The target was a DNA alkylation repair protein from Micrococcaceae.

Target sequence: MTGEFAIRRLLAADLDRALAVVRTWTAHPDEHVRRLASEGTRPYLPWAVRVPALRARPAATIPLLDALYRDPHEYVRRSVANHLNDLARHAPDAVLETAAGWLAEPDANTAWVVRHGLRTLVKKANPGALALELQINGIRSGHTEFMVEAET

Starting binder sequence: QESLIEELKRLIKQTDDPEIKAAIEDLLEIAEAEERRSSSSDGGGSGFNSTVYIIFQLLLEFIKDFISRR

Predicted structure:
Amino acid sequence: MTGEFAIRRLLAADLDRALAVVRTWTAHPDEHVRRLASEGTRPYLPWAVRVPALRARPAATIPLLDALYRDPHEYVRRSVANHLNDLARHAPDAVLETAAGWLAEPDANTAWVVRHGLRTLVKKANPGALALELQINGIRSGHTEFMVEAET
Amino acid sequence: QESLIEELKRLIKQTDDPEIKAAIEDLLEIAEAEERRSSSSDGGGSGFNSTVYIIFQLLLEFIKDFISRR
């Protein structure tokens, strides 16, 4: 779909106004519209119209992802995961906070979305991302520091 | 039914914002290409598929909102 060029021009014209409109698309009955809300607002989309404001404000699109991470269509969830991964370059702490929040309110697909969205941070051995990956696998991680302090 | 092309041509004259003009031009190019394709073929109800049409209508309403409220 080619609507991504037009939407990115509108984001460049007024980011906050455009994001408010795109936010309404996250509830649309058509999965291609919901995917466009996530995909068209990705901060790192190298062959599309540049939107410097998205890179300057990487957390601005997180509310869109919060609305979509449990979307019933894999087509939408894959865009959400890739978008979250894009944010890792500029806002790793916001990505970790977001992923932790999703794992606190999951559906059957949320573990995949988080694992896929954290893939860059995991590759770089980010401690928070590794801890969340272990949480997905059911291993108690991150509590080692807490448990050591409490017992010793 | 007013043509999407006719409406876009009217809207581009209602704004001085170069980004909004460029967005309208992007939509015009796609709509004109689809009109050429549909006029040259098929016996079965050509034009945008329903998803493309829905996205065009959303973008059109988006552009109208920008022009009217700046």

Every structure and effect reported here came from computational prediction of the complex, not from measurement.

The first trial introduced L58Y/F62R into binder helix 3, where L58 lay against target W25 and V33, and F62 against target L10, A18, V21 and W25. The pair was predicted to be strongly deleterious, and the starting design remained the current lead. No reliable complex emerged. Burying a charged arginine among nonpolar residues was a plausible cause, although the larger tyrosine may also have contributed.

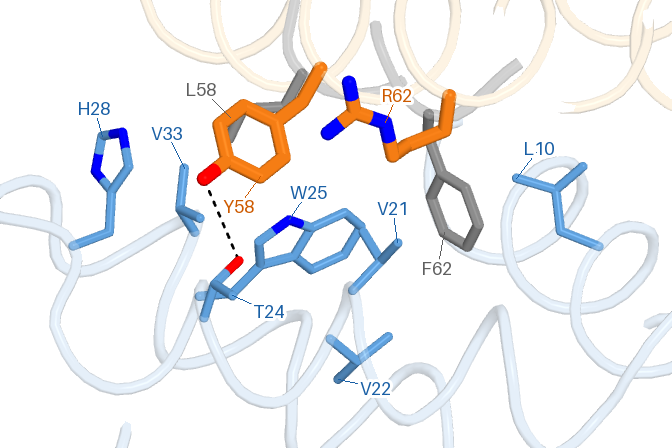
L58Y/F62R near target L10, V21, W25 and V33, with old side chains in gray, new ones in orange and target residues in blue. Here and below, any dashes link polar atoms that lie close in one sampled model; a bond that most other predictions lack is treated as absent in the text.

Trial 2 tested T51K/F62Y. Binder T51 hydrogen-bonded to target D30 and touched H32, while F62 occupied the nonpolar patch. The calculation was indifferent to the pair, which was not kept. K51 retained the H32 contact without the hydrogen bond, and Y62 met target L10, R17, A18 and V21 but not W25. An uncharged ring apparently preserved enough of the packing.

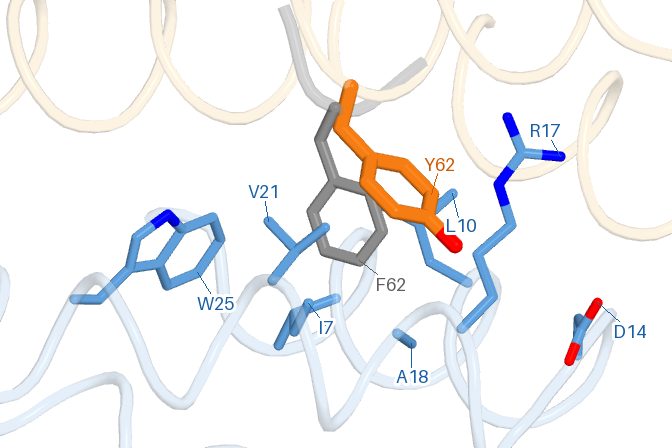
F62Y among target L10, R17, A18, V21 and W25.

In trial 3, I54G/F62Y/D65S altered the same phenylalanine along with binder I54, which grazed target H28, D30 and V33, and D65, which formed a salt bridge and a backbone hydrogen bond with target R17. The combination was heavily disfavored and discarded. The binder could not be placed with confidence. Since Y62 had been tolerated before, suspicion fell on the lost charge pair, a helix-weakening glycine, or both.

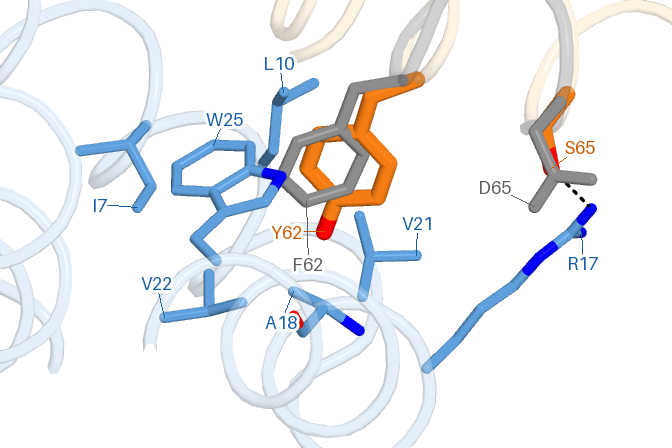
F62Y and D65S with target L10, R17, V21 and W25.

Trial 4 made E19Y in binder helix 2, where the glutamate rested on target A12 and A13. This mutation was predicted to be beneficial and entered the current lead. Y19 touched the same alanines; elsewhere, binder L59 reached target A6 and binder R69 drew away from target R17. A long, flexible glutamate may have suited this small surface poorly, but the contacts gave no clear explanation.

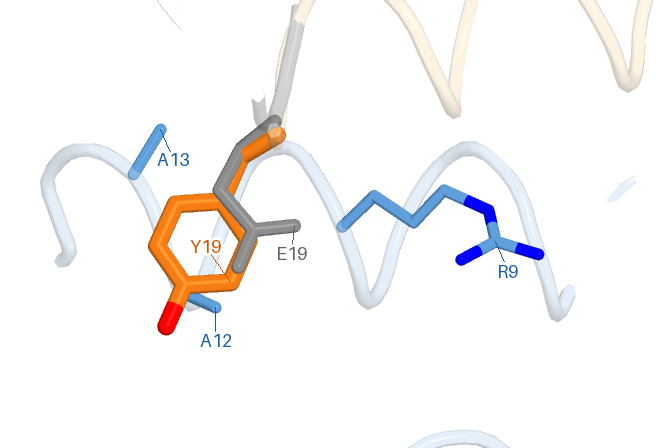
E19Y beside target R9, A12 and A13.

Y19F, in trial 5, removed the hydroxyl from the ring lying on target A12 and A13. The predicted effect was neutral, so tyrosine stayed. F19 kept both contacts, suggesting that the hydroxyl mattered little. Binder R69 regained target R17, while binder D26 lost a hydrogen bond to the backbone of target A6.

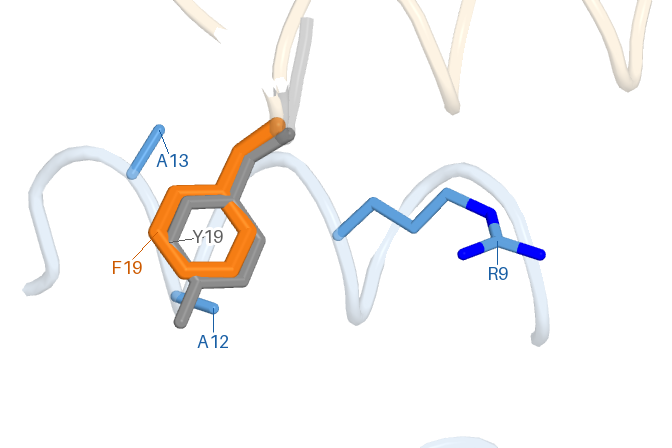
Y19F beside target R9, A12 and A13.

Trial 6 combined D17G/I20L/D26S. Binder D17, in a loop, brushed target A13, and I20 brushed target L10 and A13. Binder D26 contacted target A6 and R9, hydrogen-bonding to the backbone of the first and forming a salt bridge with the second. The calculation strongly disfavored the set, which was dropped. No dependable binding mode was found. Serine could not replace the salt bridge, a likely cost, though the three effects were not separated.

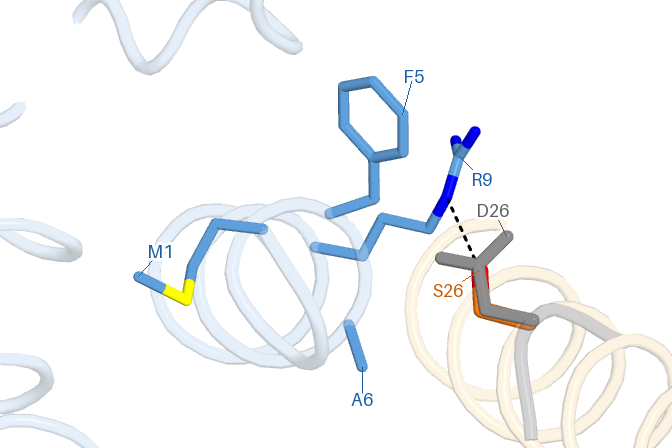
D26S with target M1, F5, A6 and R9.

Trial 7 placed R70K at the binder's C-terminus, which only skimmed target R17. It was predicted to be neutral and was not retained. The lysine was equally peripheral, although binder R69 again met target R17. Exchanging positive residues at the edge of the interface probably changed little.

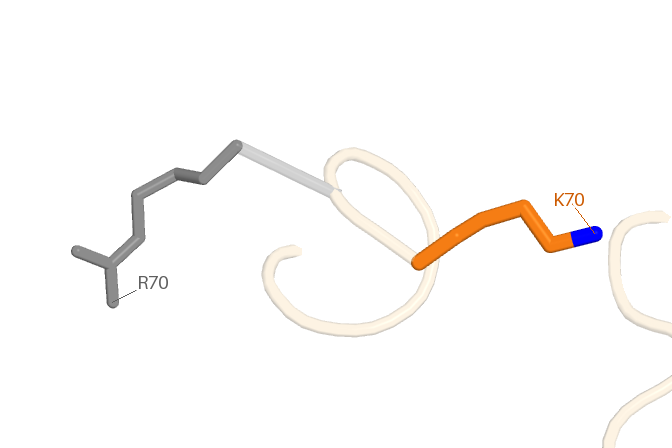
R70K, with the old binder laid onto the new pose.

Trial 8 introduced V52K/F66L/R69H. In the binder, V52 had no consistent partner, F66 spanned target L10, A13, D14, R17 and A18, and R69 lightly touched target R17. Favored by the calculation, this variant became the current lead. K52 still lacked a steady partner, L66 contacted only L10 and R17, and H69 settled against R17, while binder D65 lost its backbone hydrogen bond. Less positive charge beside target R17 may have helped, but no single mutation could be credited.

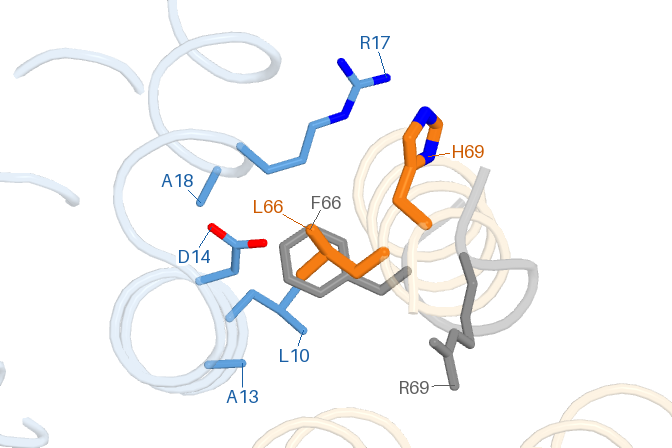
F66L and R69H with target L10, A13, D14, R17 and A18.

In trial 9, L66A shortened the leucine that lay against target L10 and R17. The calculation showed no clear preference, and leucine was kept. A66 scarcely reached L10, which implied that bulk at this position contributed little.

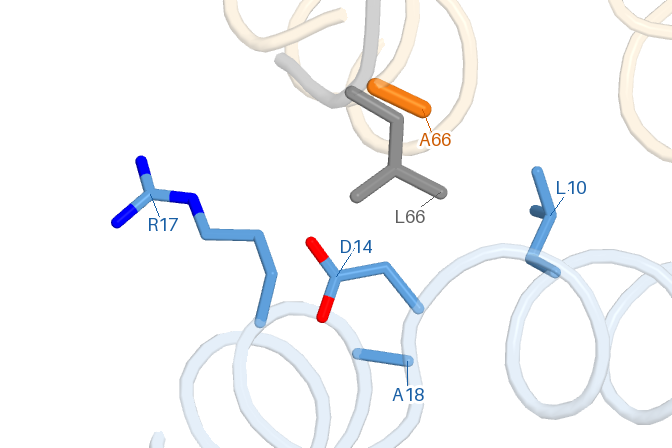
L66A near target L10, D14, R17 and A18.

Trial 10 tested Y19E/L58M, replacing the tyrosine on target A12 and A13 and the leucine on target W25 and V33. The pair was predicted to be deleterious and was set aside. Both new residues kept those partners, and M58 added target H28. Reversing the mutation from trial 4 could account for the decline, leaving the effect of the flexible methionine uncertain.

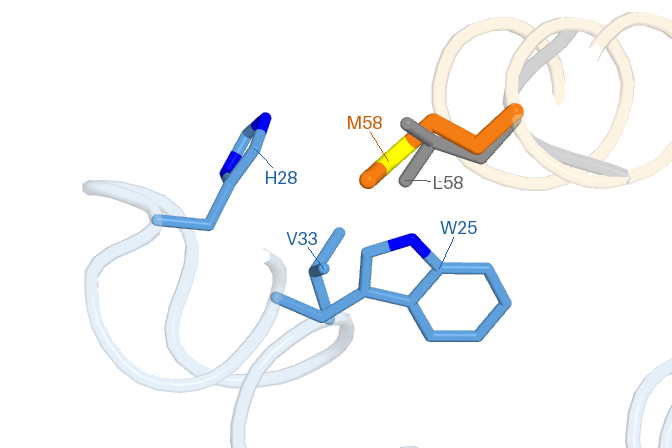
L58M with target W25, H28 and V33.

A23D/L58F followed in trial 11. Binder A23 sat against target A6, R9 and L10, and L58 against target W25 and V33. A large deleterious effect was predicted, and the current lead stood. The complex had no trustworthy arrangement. Aspartate may have forced charge and bulk into a tight space, or phenylalanine may have overfilled the leucine's site.

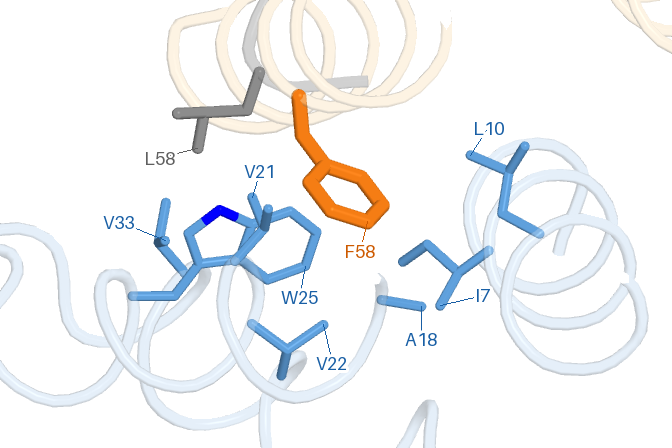
L58F among target L10, V21, W25 and V33.

Trial 12 made D17M at the binder loop residue that brushed target A13. The calculation disfavored it, so aspartate remained. M17 found no steady partner, and contacts from binder L59 to target A6 and binder F62 to target V22 disappeared. Aspartate often stabilizes the start of a helix, so its role here may have been to support helix 2.

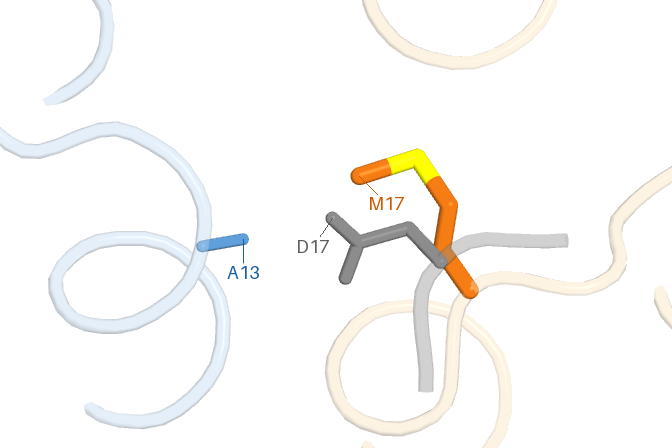
D17M near target A13.

In trial 13, A23M lengthened the side chain facing target A6, R9 and L10. This single mutation was predicted to be severely deleterious and was rejected. No confident placement resulted. Because methionine is nonpolar, size was the likelier problem: alanine seemed to let helix 2 approach the target closely, a reading consistent with trial 11.

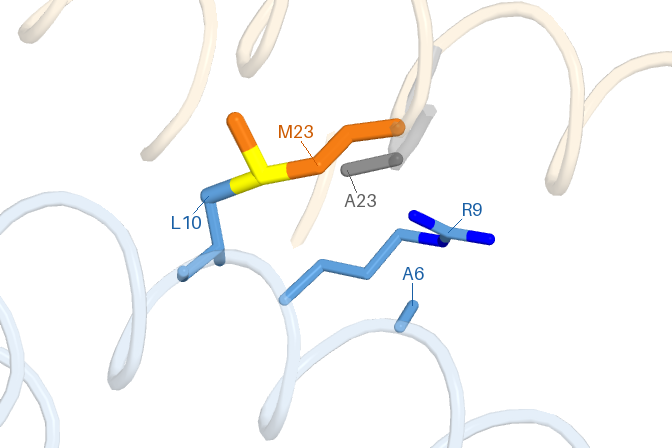
A23M with target A6, R9 and L10.

Trial 14 applied Y19D to the tyrosine on target A12 and A13. The change was predicted to be neutral and was not adopted. D19 touched both alanines, so the position apparently neither required a ring nor excluded negative charge. The contacts did not explain why aspartate fared better than glutamate had.

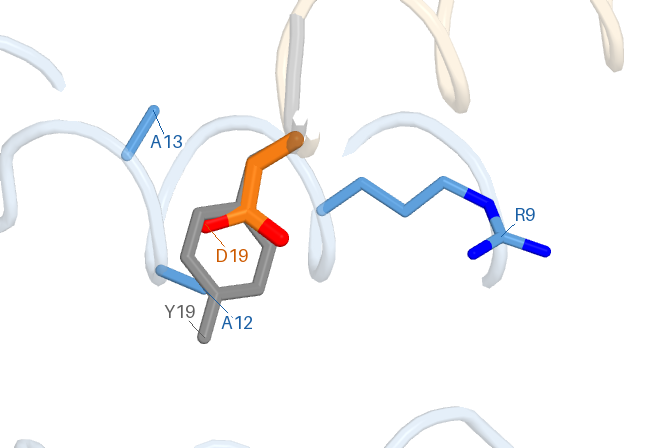
Y19D beside target R9, A12 and A13.

Trial 15 introduced F62L/I63V. Binder F62 lay against target L10, A18, V21, V22 and W25, and I63 against target L10. The calculation favored the pair, and both mutations joined the current lead. L62 kept every partner except V22, V63 still touched L10, and binder I55 gained target H32. Smaller nonpolar side chains may have let helix 3 seat more closely, although neither mutation was tested alone.

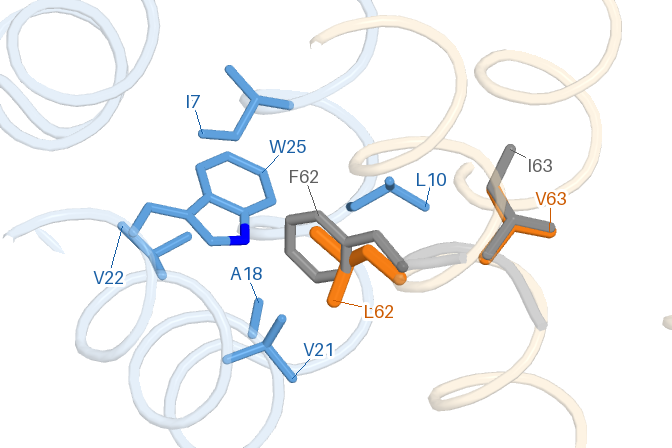
F62L/I63V among target L10, A18, V21, V22 and W25.

Trial 16 tested I54T/L59I. Binder I54 grazed target H28, D30 and V33, while L59 rested on target G3 and I7. The predicted outcome was neutral, leaving the current lead unchanged. T54 skimmed H28 and V33, I59 kept both partners, and binder I55 picked up target L36. A polar residue at the margin and a conservative nonpolar exchange both appeared tolerable.

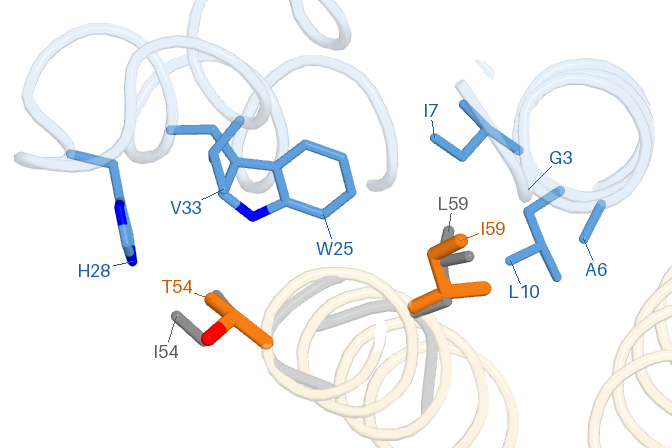
I54T/L59I with target G3, I7, H28 and V33.

The best design overall came from trial 15. It carried E19Y/V52K/F62L/I63V/F66L/R69H, had a confidently predicted interface and was strongly favored over the starting binder.

Final binder sequence: QESLIEELKRLIKQTDDPYIKAAIEDLLEIAEAEERRSSSSDGGGSGFNSTKYIIFQLLLELVKDLISHR

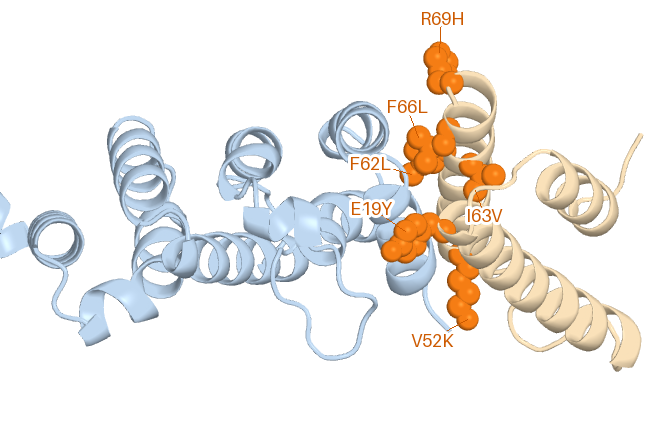
The whole final complex, with the target in pale blue, the binder in pale orange and side chains that differ from the start as orange spheres.

Taken together, the predictions favored a compact nonpolar face flanked by acidic residues. On binder helix 3, L58 covered target W25 and V33, L59 met target G3 and I7, and L62 filled the patch formed by target L10, A18, V21 and W25, with V63 alongside. On helix 2, position 23 appeared to need a very small side chain against target A6, R9 and L10. Binder D26 and D65 formed salt bridges with target R9 and R17, respectively, while binder H69 hydrogen-bonded to target R17 and binder T51 to target D30. Binder position 19 accepted tyrosine, phenylalanine or aspartate, and positions 51, 54, 66 and 70 also allowed some variation.

The predictions argued against methionine at binder positions 23 and 17 and glutamate at 19. With less certainty, because the mutations came in groups, they also argued against charge at 23 or 62, aromatic bulk at 58, glycine within helix 3, and removing either aspartate that paired with a target arginine.